User: The target is a bacterial phage integrase N-terminal SAM-like domain-containing protein, possibly just one domain of it: MTSLRQQMTDEMQLRGLASRTQQSYLNAVRQLAEYYHKPPDQISEEELRAYFLHLMKEKQLSPSSCRVAHYAIRFLYVHTLGQRWPDGLVVRPQMSIYTL
The starting binder is a nanobody: QVQLQESGGGLVQAGGSLRLSCAASGSISGITRMGWYRQAPGKEREFVATISSNGGINYADSVKGRFTISRDNAKNTVYLQMNSLKPEDTAVYYCAVLVLVGGSPWDLARYWGQGTQVTVSS
Where do they meet?

Model: The site combines the target's N-terminus, helical residues such as L4, R5, V29 and L76, and loops around P39 to Q42 and G82 to R84. The binder's CDR3 covers the N-terminus and helices, while CDR1, CDR2 and the framework meet the loops. Numbering is sequential along each chain, with no antibody scheme. All structures and binding outcomes here are computed, not measured.

User: The first candidate carries S53P in the binder's CDR2. How does it fare?

Model: It is predicted to weaken binding sharply, so the start remains the incumbent, the best design so far. S53 hydrogen-bonds to target Q42. Proline lacks the hydroxyl and constrains the backbone, either of which could explain why no reliable complex emerges.

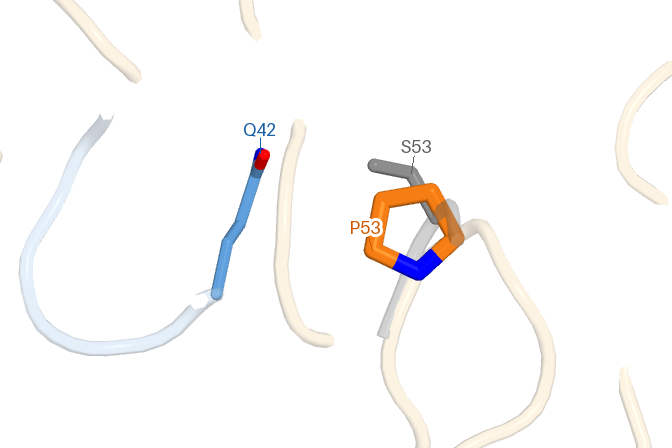
S53P beside target Q42, with the old side chain gray, the new one orange and target residues blue. Throughout, dashed lines are the polar contacts of just the one model drawn; the text counts only contacts that most of the models share.

User: What about W106F with R110H, both in CDR3?

Model: Predicted binding is far weaker, and the pair is dropped. W106 nestles among target L4, R5, M8, V29, P40 and L76, while R110 hydrogen-bonds to T2, Q7 and T80. Both replacements are smaller, but their effects cannot be separated, and the new binding mode is uncertain.

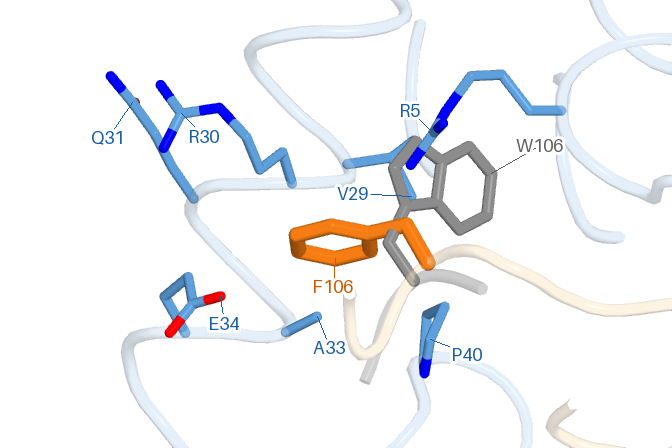
W106F overlaid on the earlier pose, near target R5, V29, R30 and P40.

User: And L98Q, L108Y and A109S in the same loop?

Model: Together they are predicted to weaken binding greatly, leaving no dependable pose. In the incumbent, both leucines touch target L4, L108 also meets P39 and P40, and A109 rests on M1. Extra polarity or bulk may suit this largely nonpolar surface poorly.

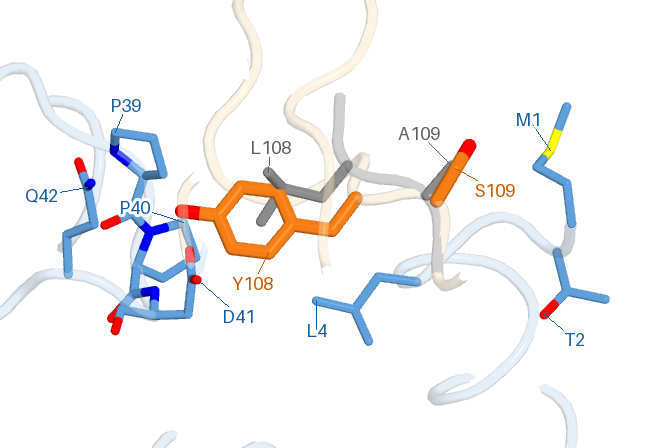
L108Y and A109S overlaid on the earlier pose, near target M1, L4, P39 and P40.

User: How do N54H, W106F and R110S do together?

Model: A large loss of binding is predicted. N54, in CDR2, only grazes target Q42, whereas W106 and R110 are well engaged. The CDR3 mutations are therefore likelier suspects, though the model cannot place this candidate with confidence.

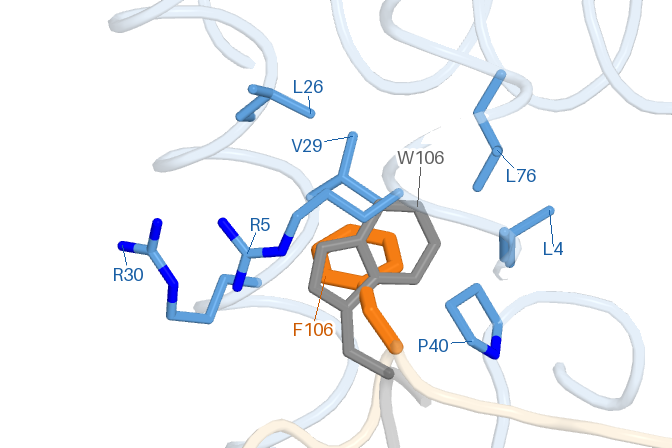
W106F among target L4, R5, V29, P40 and L76.

User: What does Y111H do at the end of CDR3?

Model: It is predicted to weaken binding, so the start stays. Y111 lies against target M1, and a smaller, more polar ring may cover methionine less well. The resulting pose is too uncertain to confirm that.

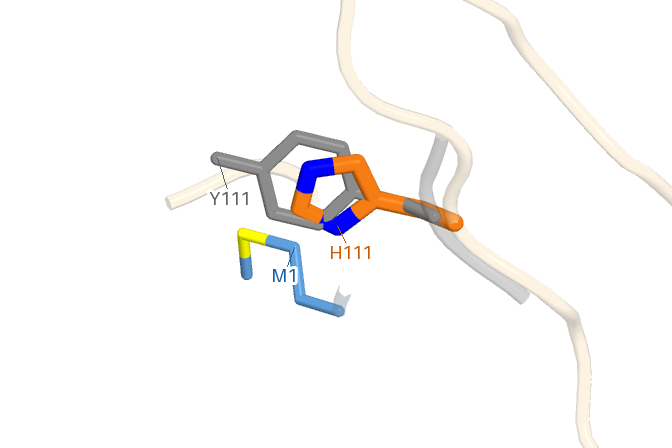
Y111H next to target M1.

User: And R110L?

Model: This is predicted to strengthen binding and becomes the incumbent. Leucine keeps the backbone hydrogen bond with target T2 but gives up arginine's bonds to Q7 and T80 and its contact with L81. Elsewhere, binder N54 gains a hydrogen bond to target Q42, and binder P105 reaches H37. The local contacts don't explain the gain; the binder may settle differently overall.

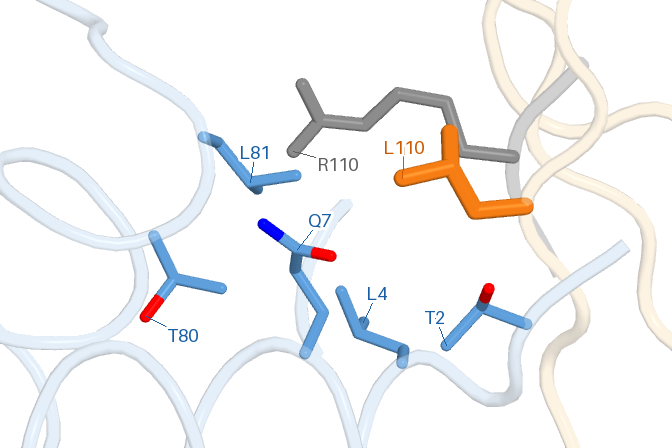
R110L with target T2, L4, Q7, T80 and L81.

User: What happens with N58Q in CDR2 and P105Y in CDR3?

Model: Predicted binding strengthens, and both carry forward. Tyrosine keeps proline's contacts with target A33, H37, K38 and P39 and adds a hydrogen bond to the H37 backbone. Q58 leans on target Q83, which asparagine only brushed. A potentially repulsive approach of binder K64 to target R84 also disappears. Either mutation could be responsible.

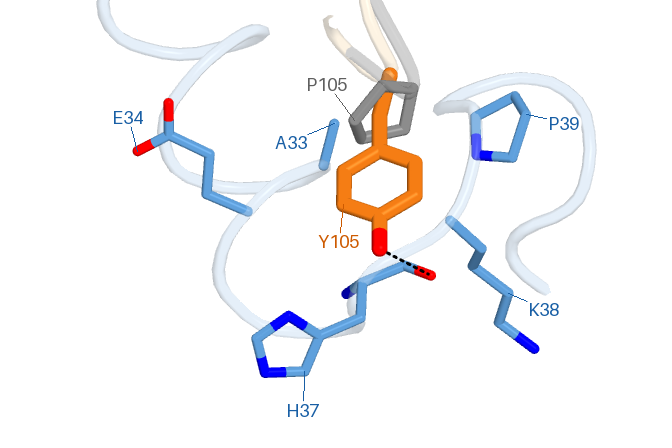
P105Y beside target A33, H37, K38 and P39.

User: How about R33H, W106F and Y111F?

Model: The trio is predicted to weaken binding severely and is discarded. R33, in CDR1, forms a salt bridge with target D41, which a shorter, mostly neutral histidine would struggle to keep. The rings facing the target's helices and M1 change too, and with no trustworthy pose the cause stays open.

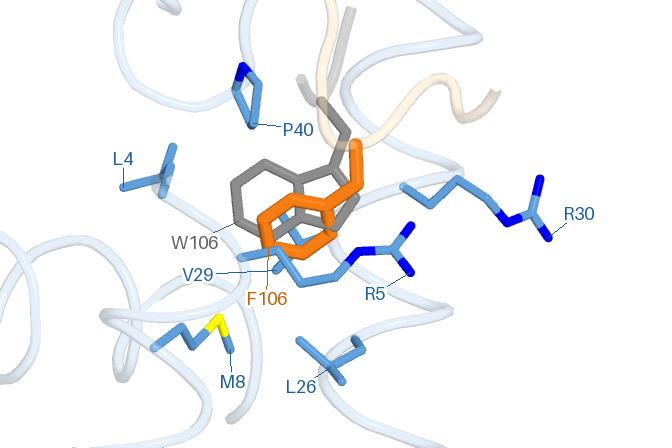
W106F near target L4, R5, M8, V29 and P40.

User: What comes of S52T, G56N and Q58N, all in CDR2?

Model: They are predicted to strengthen binding, making a new incumbent with position 58 back to asparagine. T52 skims target D41 and Q42, N56 lightly reaches Q42 and S44 where glycine had no steady contact, and N58 still meets Q83. Binder R33 gains packing on target D41 and a hydrogen bond to Q83, while binder N54 loses its bond to Q42. The benefit may be spread across these small adjustments.

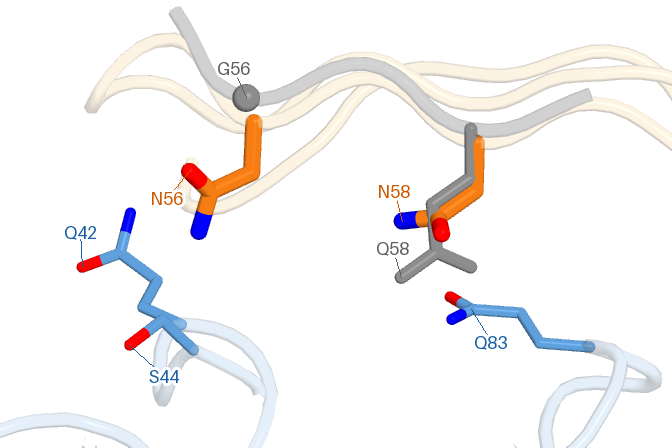
Q58N and G56N with target Q42, S44 and Q83.

User: And Y105K with Y111D?

Model: Binding is predicted to weaken drastically, with no credible complex, so both tyrosines stay. Lysine would bring positive charge near target K38 in place of a broad ring, and aspartate offers M1 little nonpolar surface. Either could hurt.

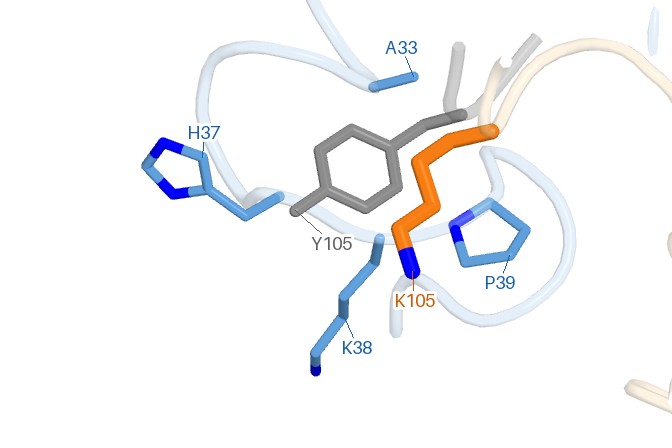
Y105K near target A33, H37, K38 and P39.

User: What does L98V do at the base of CDR3?

Model: The prediction is stronger binding, and valine joins the incumbent. Leucine lay against target L4 and D41, whereas valine only just reaches D41. Meanwhile binder N56 comes to rest on target S44. A shorter side chain may let the surrounding loops seat better, though the contacts alone don't establish that.

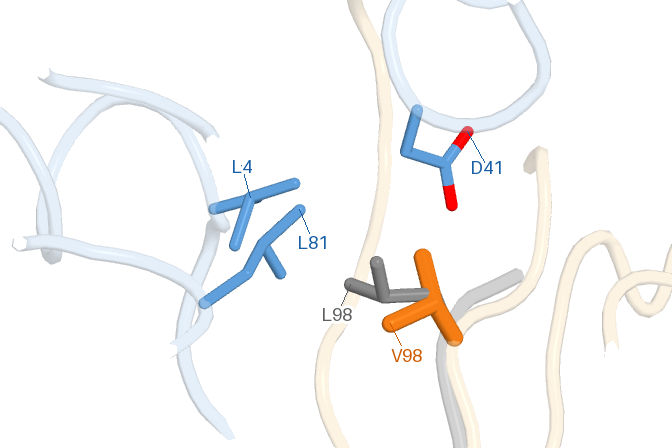
L98V with target L4, D41 and L81.

User: How does N56Q with L110H fare?

Model: It is predicted to weaken binding by a wide margin. In the incumbent, N56 hydrogen-bonds to the target's Q42 backbone and touches S44, so a longer amide might overshoot. Histidine also brings a polar ring to the position that bonds with target T2. No clear pose emerges to tell these apart.

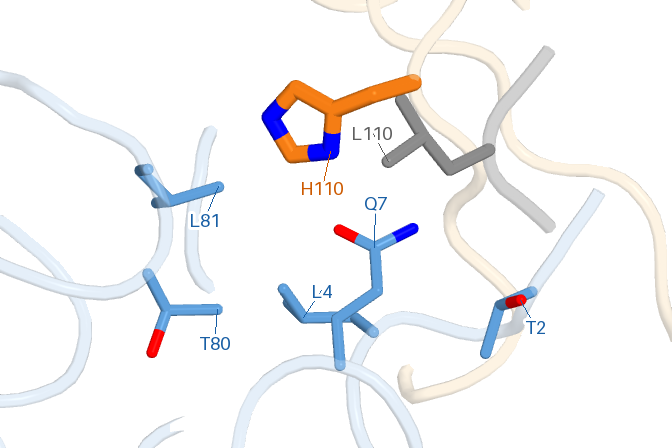
L110H near target T2, L4, Q7, T80 and L81.

User: What about T32M and R33T in CDR1, plus Y105T?

Model: Much weaker binding is predicted, without a convincing pose. T32 and R33 both hydrogen-bond to target D41, and these mutations remove the hydroxyl of one and the charge of the other. Threonine at 105 is also probably too short to cover target A33 and H37 to P39 as tyrosine does.

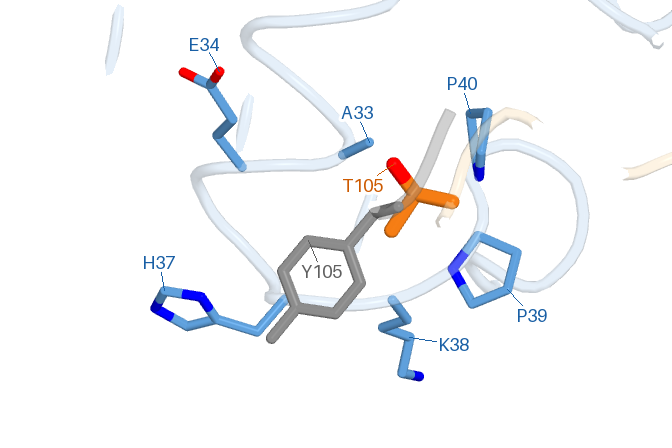
Y105T beside target A33, H37, K38 and P39.

User: And Y59F in CDR2?

Model: Predicted binding is essentially unchanged, and the incumbent stays. Neither ring touches the target steadily, so the hydroxyl seems dispensable. Binder L100 loses contact with target P39 at no evident cost.

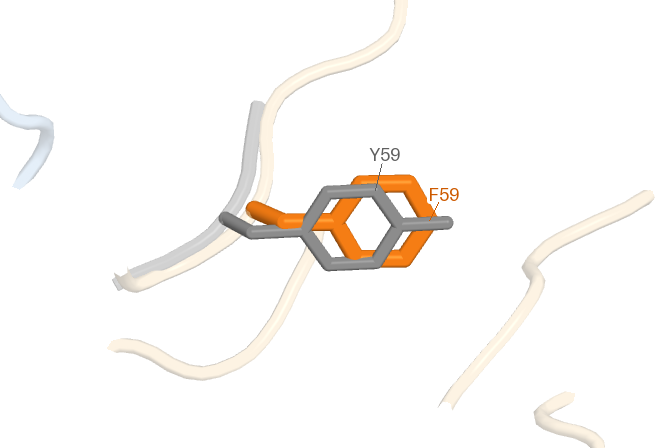
Y59F, with no target residue close enough to be drawn.

User: How do N54Y, A109H and L110V do?

Model: They are predicted to weaken binding and are not kept. Y54 adds contact with target K38, H109 with S3, and V110 with L4 and Q7 while retaining the T2 bond. However, N54's hydrogen bond to the target's Q42 backbone is gone. That loss may contribute, and touching more residues evidently need not help.

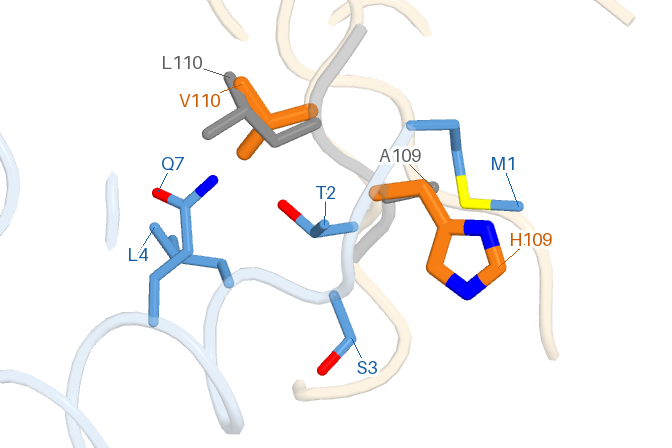
L110V and A109H with target M1, T2, S3, L4 and Q7.

User: What about L110N?

Model: Asparagine is predicted to weaken binding, so leucine stays. Both make the same backbone hydrogen bond with target T2, so the contacts don't explain the difference. Leucine may support the loop's shape better than a small polar residue.

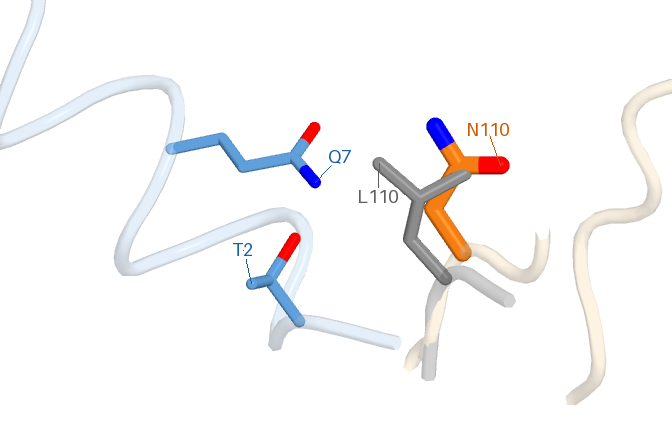
L110N beside target T2 and Q7.

User: And W106F alone?

Model: By itself it is predicted to weaken binding dramatically, and the pose becomes unreliable. The incumbent's tryptophan fits among target L4, R5, M8, V29, R30, P40 and L76, and its backbone hydrogen-bonds to R5. Phenylalanine is probably too small to fill this pocket. That could account for the earlier losses involving W106F, so those say little about the accompanying mutations.

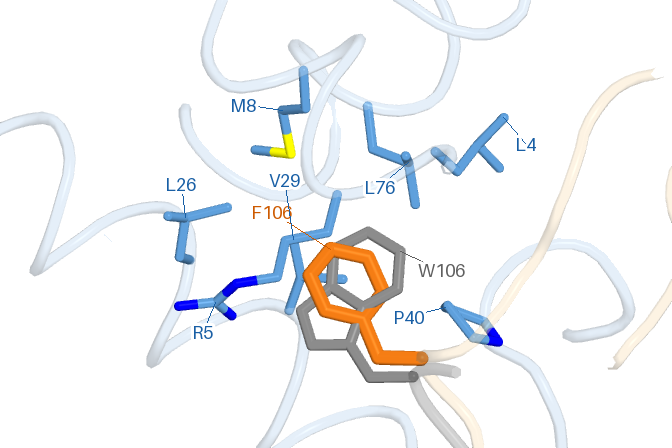
W106F among target L4, R5, M8, V29, P40 and L76.

User: What does T50S do in CDR2?

Model: It leaves predicted binding about level, so threonine is retained. Both residues hydrogen-bond to target Q83, suggesting that threonine's methyl group adds little.

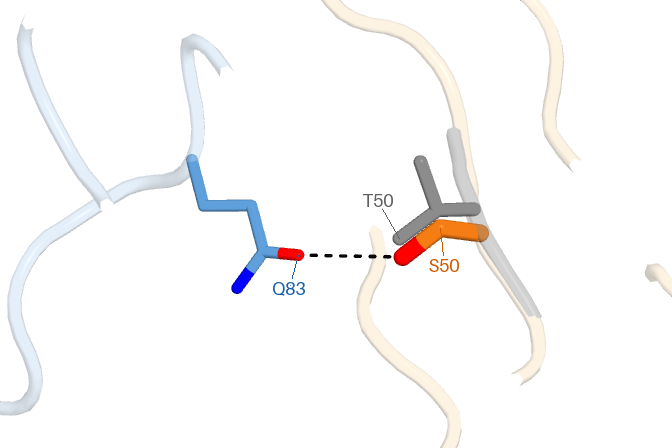
T50S next to target Q83.

User: And V98P, D107T and Y111W in CDR3?

Model: The set is predicted to weaken binding steeply and is dropped. Threonine cannot keep D107's salt bridge with target R5. Proline at 98, near target D41, may distort the loop, and tryptophan adds bulk at M1. With no secure pose, none can be singled out.

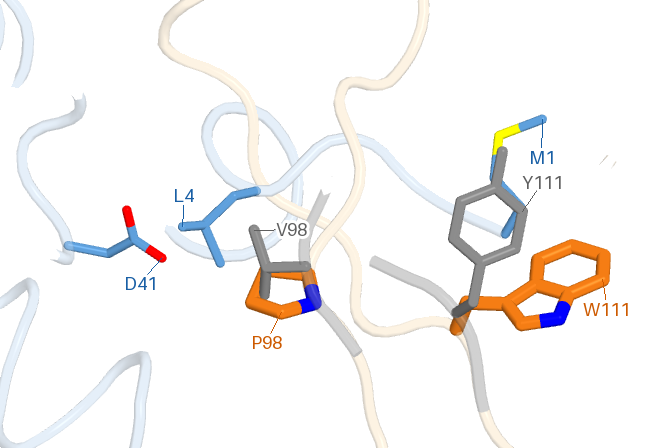
V98P and Y111W overlaid on the earlier pose, near target M1, L4 and D41.

User: Which design comes out best overall?

Model: The one carrying S52T, G56N, L98V, P105Y and R110L. It is predicted to bind far more strongly than the start, with a confidently modelled interface: QVQLQESGGGLVQAGGSLRLSCAASGSISGITRMGWYRQAPGKEREFVATITSNGNINYADSVKGRFTISRDNAKNTVYLQMNSLKPEDTAVYYCAVVVLVGGSYWDLALYWGQGTQVTVSS

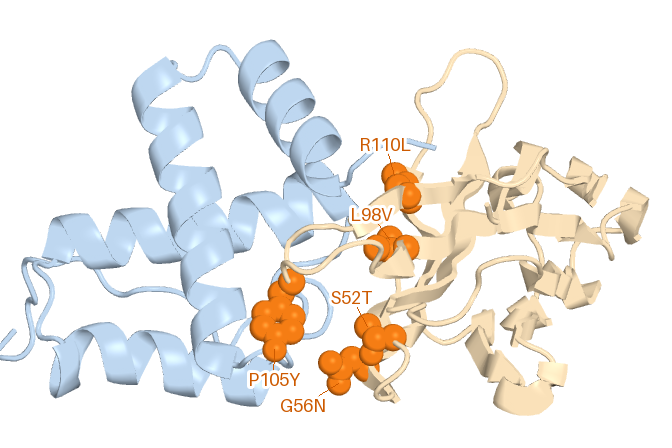
The whole final complex, with the target pale blue, the binder pale orange and side chains that differ from the start as orange spheres.

User: So what does this target want from a binder?

Model: The predictions favor a CDR3 with tryptophan at 106 filling the pocket around target L4, M8, V29, P40 and L76. Backbone hydrogen bonds from binder L108 and L110 hold the target's N-terminal stretch, and Y111 covers M1. Single mutations favor leucine over arginine or asparagine at 110, and valine over leucine at 98.

Around target D41, Q42 and Q83, the best model uses polar partners: hydroxyls at binder positions 32, 50 and 53, arginine at 33, and asparagines at 54 and 56. Binder Y105 lies along the target's H37 to P39 loop, D107 and D61 pair with target R5 and R84, and framework Y37 and F47 meet target L81 to Q83. Apart from 50 and 53, these positions change only in groups or not at all, so their individual importance is less certain.

The predictions argue against phenylalanine at 106, proline at 53 and histidine at 111, and more tentatively against removing the salt bridges or putting charges at 105 and 111. They tolerate T50S and Y59F, and they give no reason to add bulk merely to touch more of the target.